The target is a metallopeptidase domain-containing protein from an unclassified Okeania, and the sequence used here may be just one domain of it. The site considered is a broad surface of strands, loops and a few helical positions, with a mix of aromatic, aliphatic and polar side chains.

Target sequence: MYDILSGYTWDDIGVTYGFNTNVPIEMREKFHKAADDITGKTRLTLTESPTPDIFIGFADTQGFLALAHYPGEFLISGDIFLSPELLQQPERYQDFVVIHEFGHALGLGHTDRQDSVMTDNLTGMGVEQMSTQLTPLDTWAIETSYRDIVG

The starting design is a 70-residue minibinder: KKLIFFFKKVVVDIIFKKNLALFYEFIDVDEIFEEFQKRGYDDVDRDELAELLKEYIDSLLNGAKSSLMR

Predicted structure:
């Protein structure tokens, strides 16, 4: 739970993502922004593909705003599912959730540190304090996880 | 790879249309096959879809996952 390094990774630094038809354009734009941030700060390259590694869809997430699967060899591995209720949240919270779920789909676990997009500790945090871009800890975690992965 | 992606789209659309939970739903392979036919994808037979559905359900049950609480 408090290990941001899950041990799961893709076997390539070029990782692709894509959307089910039911994901509206405004949500897709948020994922593009997050992908650009990750691409710009790490050795990973996240690009959109019609046959993606990371499949993103709206679904009934059973009370969560979102959920994601770690990288792996299962059909579901890397996939991100979002509740339609996410669209009812403040814009910054939506941005936080988006990059948080990308983090999971890239192999990052939770941390209780609030200076991370992977925090599960929102105690005393207002929406304006939520991280919506990779922080130094997040960047370190991705680079550490993918240190030995060849592109 | 195109088959897996098309399969995921069909399954997610069926689940979403029926307002079903991802983790506790029993999806009828006949329903998937009918939707494949409806969408004009005729390169797969029913047995192939049944195997994919079994593999997908297994992946839902066994895959490592994380979620954002609340």

All structures and outcomes here are computed, so each change in binding is a prediction rather than a measurement. Every design makes one or two substitutions in the parent sequence, the best binder so far, and is compared with it. The starting design has no reliably predicted position on the target.

Q: What happens when binder Leu22, in a loop, is changed to Ile?

A: The design ranks about the same. Moving the branch in this hydrophobic side chain still leaves the binder without a dependable pose, so there are no contacts to compare. Leu22 stays.

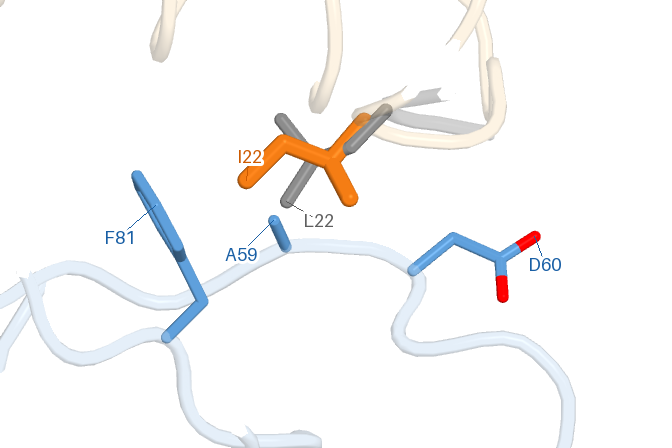
Leu22 to Ile near target Ala59, Asp60 and Phe81, with the old side chain in gray, the new one in orange and target residues in blue. These views use one predicted model apiece and draw its polar contacts as dashes; the text counts only contacts that most of the models share.

Q: What does Arg70 to Lys, at the binder's C-terminus, do?

A: Predicted binding is essentially unchanged. Both residues are long and positively charged, and neither version can be placed on the target with confidence. The parent sequence keeps Arg70.

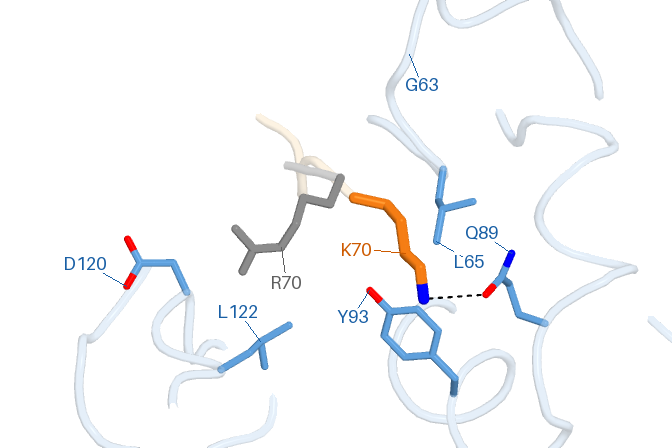
Arg70 to Lys, with target residues including Tyr93, Asp120 and Leu122.

Q: How does Lys65 to Val, in the binder's C-terminal loop, fare?

A: It ranks level with the parent sequence. Trading a flexible, charged side chain for a compact hydrophobic one leaves the binding mode unresolved, and the substitution is dropped.

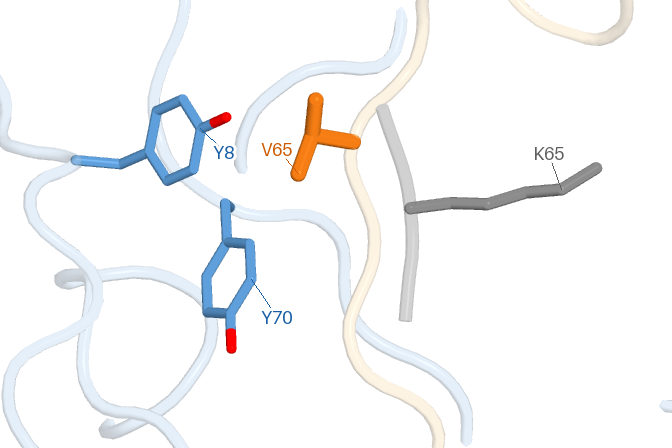
Lys65 to Val near target Tyr8 and Tyr70, with the old binder laid onto the new pose.

Q: What comes of Glu55 to Lys, a charge reversal in the binder's third helix?

A: Predicted affinity hardly moves. With either charge here the binder's placement remains uncertain, and Glu55 is retained.

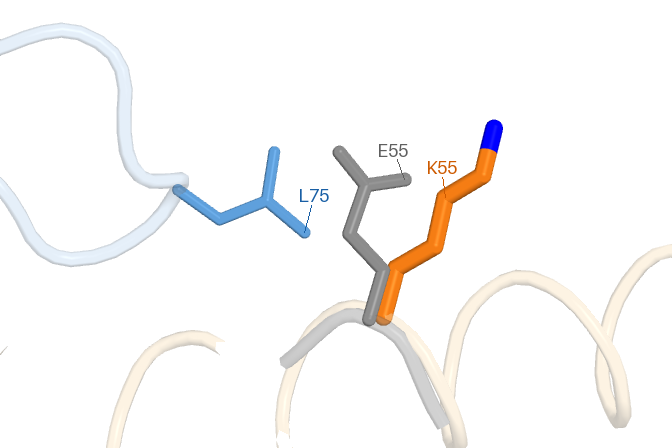
Glu55 to Lys beside target Leu75.

Q: What about Lys9 to Gln in the binder's first helix, together with Tyr56 to Trp in its third?

A: Predicted binding is far stronger, and both substitutions enter the parent sequence. The binder now takes up a well-defined position. Its Gln9 hydrogen bonds to the backbone of target Phe19 and rests against target Asn20 and Phe55, while its Trp56 lies on target Leu75 and Ile76.

A neutral amide is a natural partner for exposed backbone, and the larger indole ring offers more surface to aliphatic side chains. Either could explain the gain, but they arrive together and the credit cannot be divided.

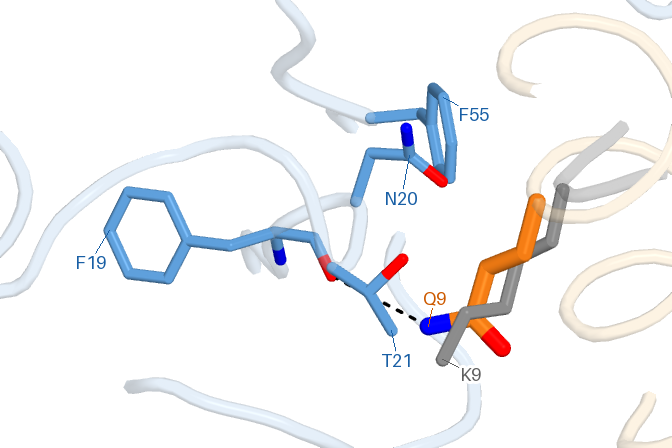
Lys9 to Gln among target Phe19, Asn20, Thr21 and Phe55.

Q: How does the binder respond to Asn62 to Pro in its third helix and Ala64 to Lys in the loop that follows?

A: Predicted affinity falls, and neither is kept. In the parent sequence, Asn62 sits against target Phe74, and Ala64 nestles by target Tyr8 and Tyr70, pairing its backbone with that of Tyr70. Pro62 makes no lasting contact, and Lys64 only grazes Phe74.

Binder residues 65 to 67 find new contacts, but binder Leu22 and Ser59 lose their hydrogen bonds to target Asp60 and Ile76, respectively. Proline may distort the helix end, or lysine may be too large for alanine's place.

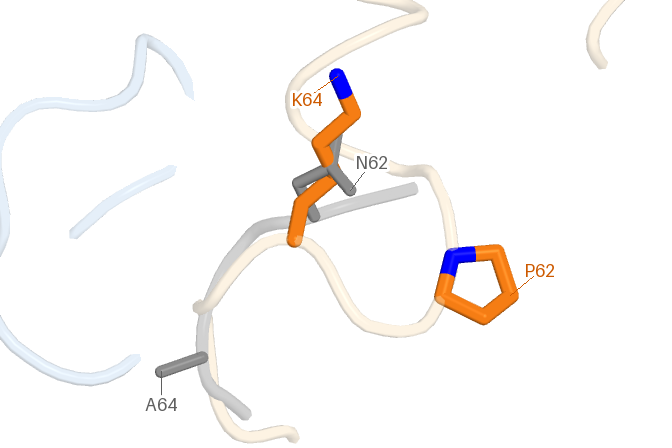
Asn62 to Pro and Ala64 to Lys, with the old binder laid onto the new pose and no target residue near enough to draw.

Q: What follows from Phe5 to Tyr and Gln9 to Ser, both in the binder's first helix?

A: The pair is computed to be about neutral, so the parent sequence stands. Binder Phe5 touches target Phe19, Pro50, Pro52 and Phe55. Tyr5 keeps the last two and hydrogen bonds to the Phe19 backbone, as Gln9 does in the parent sequence, while Ser9 bonds to target Asn20.

Meanwhile binder Val12 loses its packing, and binder Asp13 its bond to target Thr21. The gains and losses plausibly cancel.

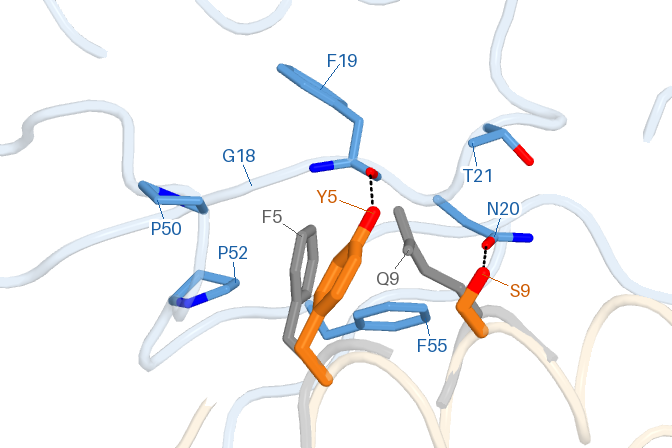
Phe5 to Tyr and Gln9 to Ser, with target residues including Phe19, Asn20, Pro52 and Phe55.

Q: What does Gln9 to Leu do on its own?

A: This design ranks lower. Leucine still lies against target Asn20 and Phe55, but its side chain cannot hydrogen bond to the Phe19 backbone. Binder Phe5 also loses touch with Phe19, and binder Asp13 gives up its bonds to target Asn20 and Thr21. Packing alone seems insufficient at this polar patch, and Gln9 stays.

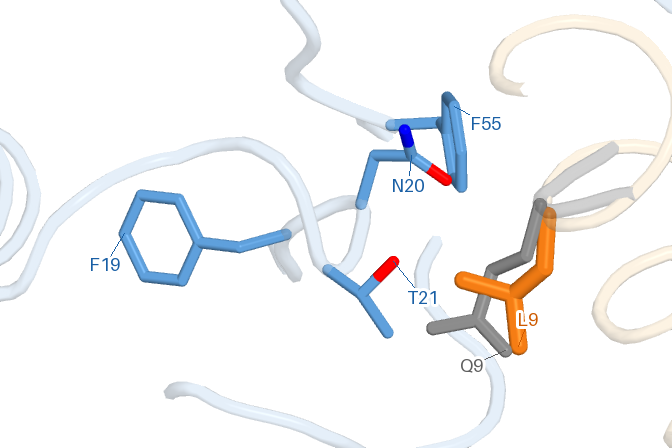
Gln9 to Leu, facing target Phe19, Asn20, Thr21 and Phe55.

Q: And Lys8 to Ala, at the neighboring position in the binder's helix?

A: Predicted affinity decreases sharply. Binder Lys8 lies along target Phe55, hydrogen bonds to the backbone of target Leu75 and forms a salt bridge with target Asp79. With alanine, the binder no longer has a trustworthy pose at all. Lysine's long hydrocarbon stem and charged tip appear to act as an anchor, and it remains in place.

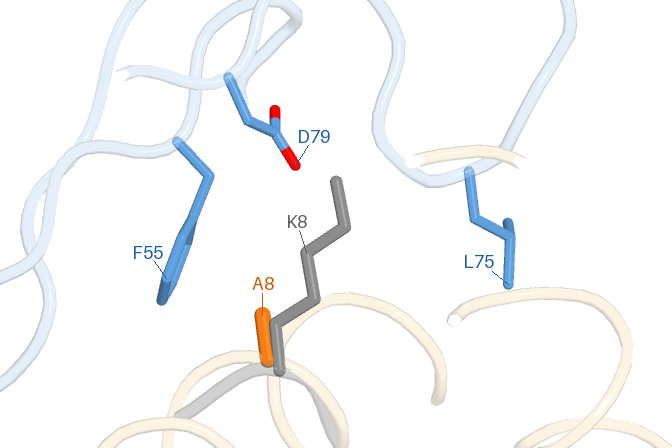
Lys8 to Ala near target Phe55, Leu75 and Asp79, with the variant laid onto the earlier design's pose.

Q: What is the effect of Ala21 to Ser, in the loop after the binder's first helix?

A: The substitution is computed to be favorable and is carried forward. Alanine already touches target Gln62, and serine keeps that contact while adding a hydrogen bond to the same residue. A small hydroxyl group probably suits this polar neighbor because it needs little extra room.

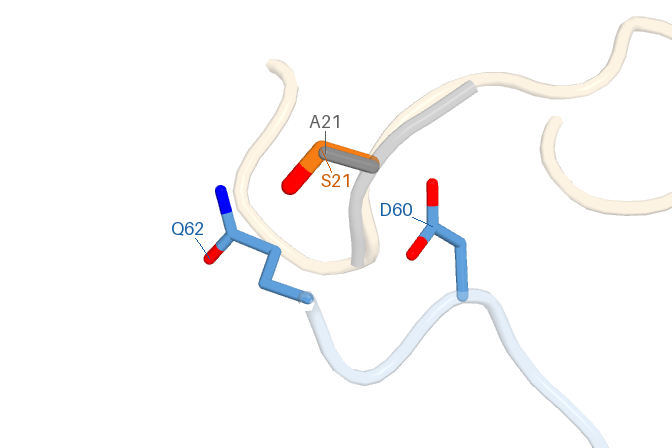
Ala21 to Ser next to target Asp60 and Gln62.

Q: How does Glu55 to Asp, in the binder's third helix, compare?

A: Predicted binding stays much the same, and Glu55 is kept. Both acids rest against target Leu75, which suggests that this contact does not depend on glutamate's extra length.

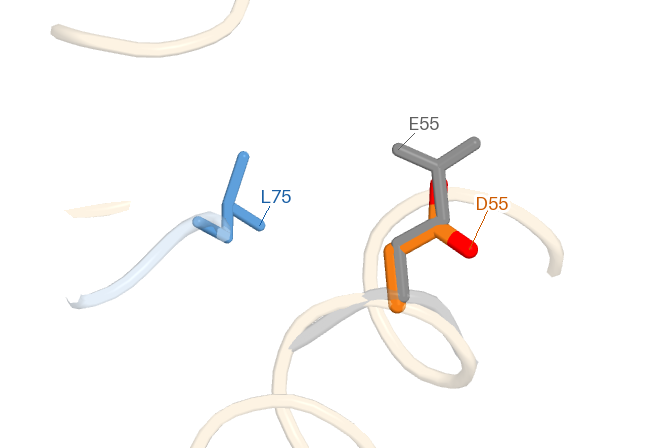
Glu55 to Asp alongside target Leu75.

Q: What happens with Lys8 to Phe and Phe16 to Arg, both in the binder's first helix?

A: Predicted binding is much weaker, and the pair is discarded. The binder can no longer be placed reliably. Phenylalanine cannot reproduce lysine's salt bridge to target Asp79 or its hydrogen bond to target Leu75. Arginine brings a charge where binder Phe16 meets the nonpolar target residues Phe58, Ala59 and Pro84.

Given the alanine result, losing Lys8 could be enough to explain this, so the cost of Arg16 itself is unknown.

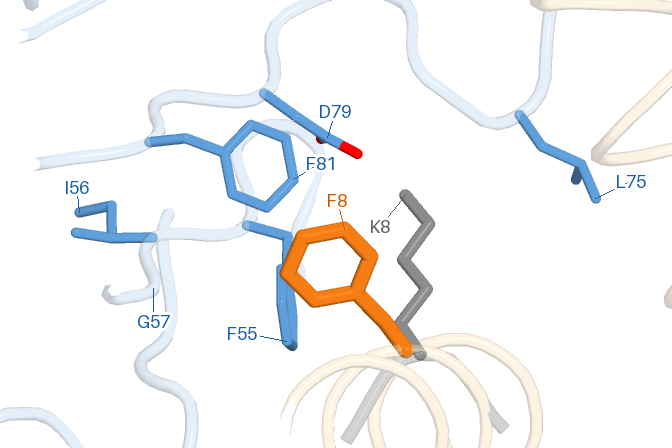
Lys8 to Phe, with the variant laid onto the earlier design's pose, near target residues including Phe55, Leu75 and Asp79.

Q: Where do the binder loop substitutions Asn19 to Ser and Ser21 to Ala leave the design?

A: It ranks lower, and the parent sequence is unchanged. Binder position 19 only brushes target Asp60 with either residue. Ala21 still touches target Gln62 but lacks the hydrogen bond, and binder Val12 loses contact with target Asn20. Since Ser21 alone improves on alanine, its reversal is the likely cause, though an effect at position 19 is not excluded.

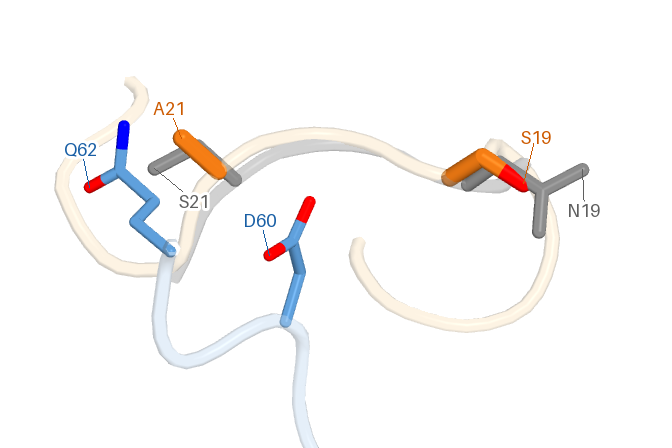
Asn19 to Ser and Ser21 to Ala, with target Asp60 and Gln62.

Q: What does Leu22 to Phe do in the same binder loop?

A: Predicted affinity falls steeply, so Leu22 stays. Leucine fits against target Ala59 and Phe81 while its backbone hydrogen bonds to that of target Asp60. Phenylalanine keeps Phe81 and reaches target Ile76, but loses Ala59 and the backbone bond.

Binder Leu60 gains contact with Ile76, yet binder Ser21 no longer packs against target Gln62, and binder Ala64 loses target Tyr8 and its backbone bond to target Tyr70. The ring may be too bulky, shifting the binder enough to disturb distant contacts.

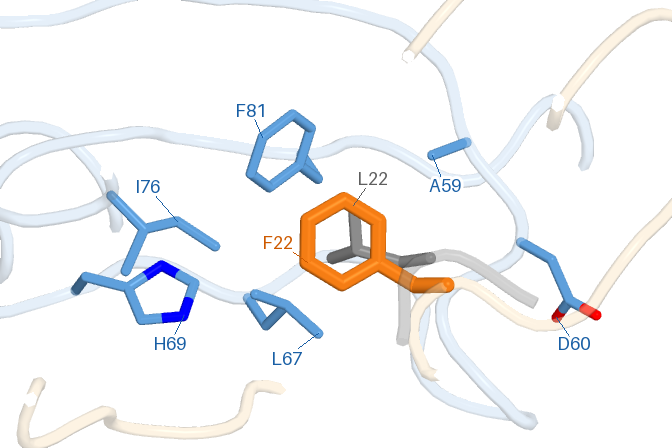
Leu22 to Phe among target residues including Ala59, Asp60, Ile76 and Phe81.

Q: What about Ser67 to Pro, in the binder's C-terminal loop?

A: Predicted affinity rises, and Pro67 joins the parent sequence. Serine scarcely reaches target His110, whereas proline settles against target Tyr70, His104 and His110 and hydrogen bonds to His104 through its backbone. Elsewhere, binder Leu22 picks up target Leu67, and binder Met69 picks up target Asp120.

Proline's ring offers nonpolar surface to the aromatic side chains, and its rigidity may hold the loop in a suitable shape.

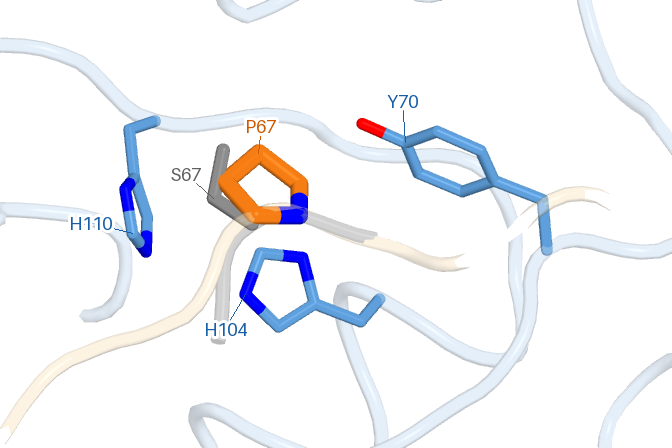
Ser67 to Pro beside target Tyr70, His104 and His110.

Q: How do Gln9 to Glu in the binder's first helix and Leu20 to Ile in the next loop fare together?

A: The combination is computed to be unfavorable and is not kept. Gln9 sits against target Asn20 and Phe55, while Glu9 only skims those residues and Thr21. Binder Val12 loses Phe55, and binder Met69 loses target Asp120.

Binder position 20 makes only glancing contact with target Asp60 either way. That points toward the new charge at position 9, although this design does not isolate it.

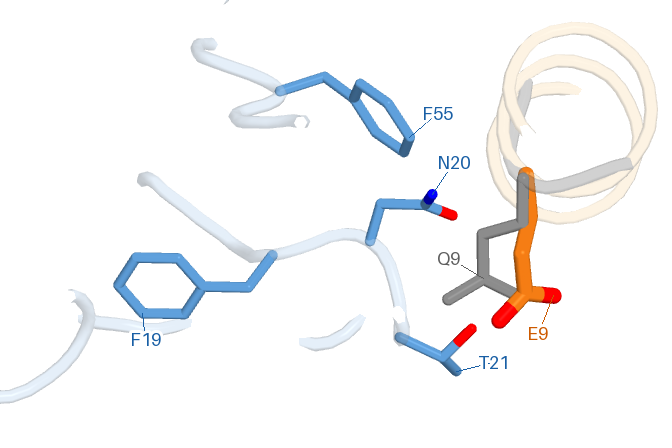
Gln9 to Glu near target Phe19, Asn20, Thr21 and Phe55.

Q: What results from Leu22 to Ile combined with Gly63 to Ala, just after the binder's third helix?

A: Predicted affinity increases, and both are carried forward. Ile22 preserves the packing with target Ala59 and Phe81 and the backbone bond to target Asp60, though it gives up target Leu67. Ala63 rests on target Phe74, which glycine only brushes, and binder Phe23 gains contact with target Gln62.

The added methyl group may fill a small gap and stiffen the backbone. Still, neither substitution can claim the gain, because the earlier test of Ile22 alone involves a binder with no settled pose.

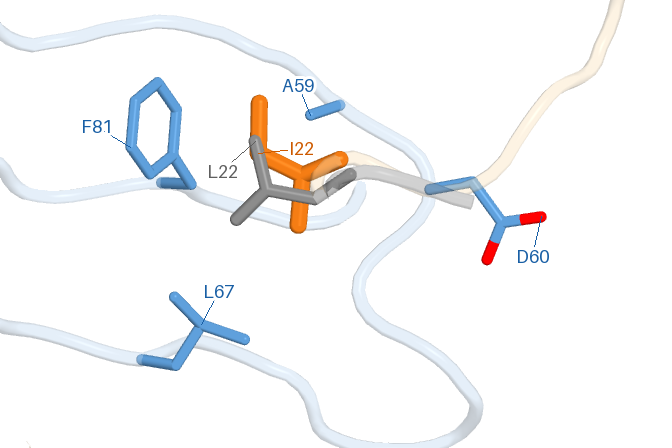
Leu22 to Ile, with target Ala59, Asp60, Leu67 and Phe81.

Q: What is the effect of Phe23 to Leu in the binder's loop, with Leu60 to Val in its third helix?

A: The design ranks far lower, and neither is adopted. Binder Phe23 lies against target Gln62 and Leu67, but Leu23 loses Leu67 and hardly reaches Gln62. Binder position 60 stays at the fringe of target Ile76 in both cases.

Losing the aromatic ring is the more visible explanation. However, valine is also less comfortable in helices than leucine and could affect the binder's own fold.

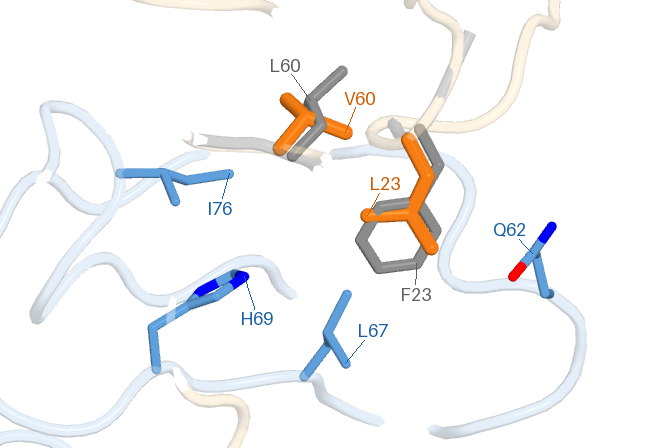
Phe23 to Leu and Leu60 to Val, with target Gln62, Leu67, His69 and Ile76.

The best design overall carries Lys9 to Gln, Ala21 to Ser, Leu22 to Ile, Tyr56 to Trp, Gly63 to Ala and Ser67 to Pro. It ranks far higher than the starting design and has a confidently predicted interface.

Its sequence: KKLIFFFKQVVVDIIFKKNLSIFYEFIDVDEIFEEFQKRGYDDVDRDELAELLKEWIDSLLNAAKSPLMR

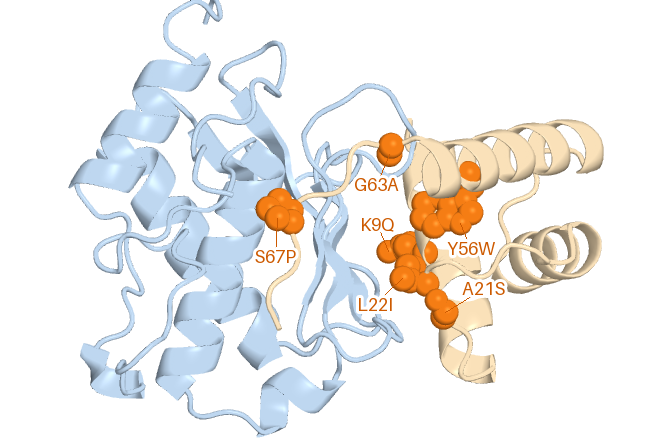
The whole final complex, with the target in pale blue, the binder in pale orange and the side chains that differ from the start as orange spheres.

For this target, the predictions favor a first helix that combines hydrophobic packing with well-placed polar groups. Binder position 8 calls for lysine, reaching across target Phe55 to Asp79. Position 9 appears to prefer a neutral hydrogen-bonding side chain, with glutamine retained and serine tolerated alongside Tyr5. Around them, binder Phe5, Val12 and Phe16 supply packing, and Asp13 bonds to target Asn20 and Thr21.

In the binder's following loop, the favored pattern is serine at 21 for target Gln62, a branched aliphatic residue at 22 that preserves the backbone bond to target Asp60, and probably an aromatic ring at 23. Binder Trp56, Ser59, Asn62 and Ala63 cover the target's hydrophobic loop from Phe74 to Ile76, though none is tested alone. In the binder's tail, Ala64 and Ser66 pair with the target backbone, Pro67 meets target Tyr70, His104 and His110, and Met69 lies against target Phe96, His100, Asp120 and Leu122.

The predictions argue against removing binder Lys8, placing leucine at 9 or putting a bulky ring at 22. With less certainty, because the evidence comes from paired substitutions, they also disfavor a negative charge at 9, a smaller side chain at 23, and proline at 62 together with lysine at 64.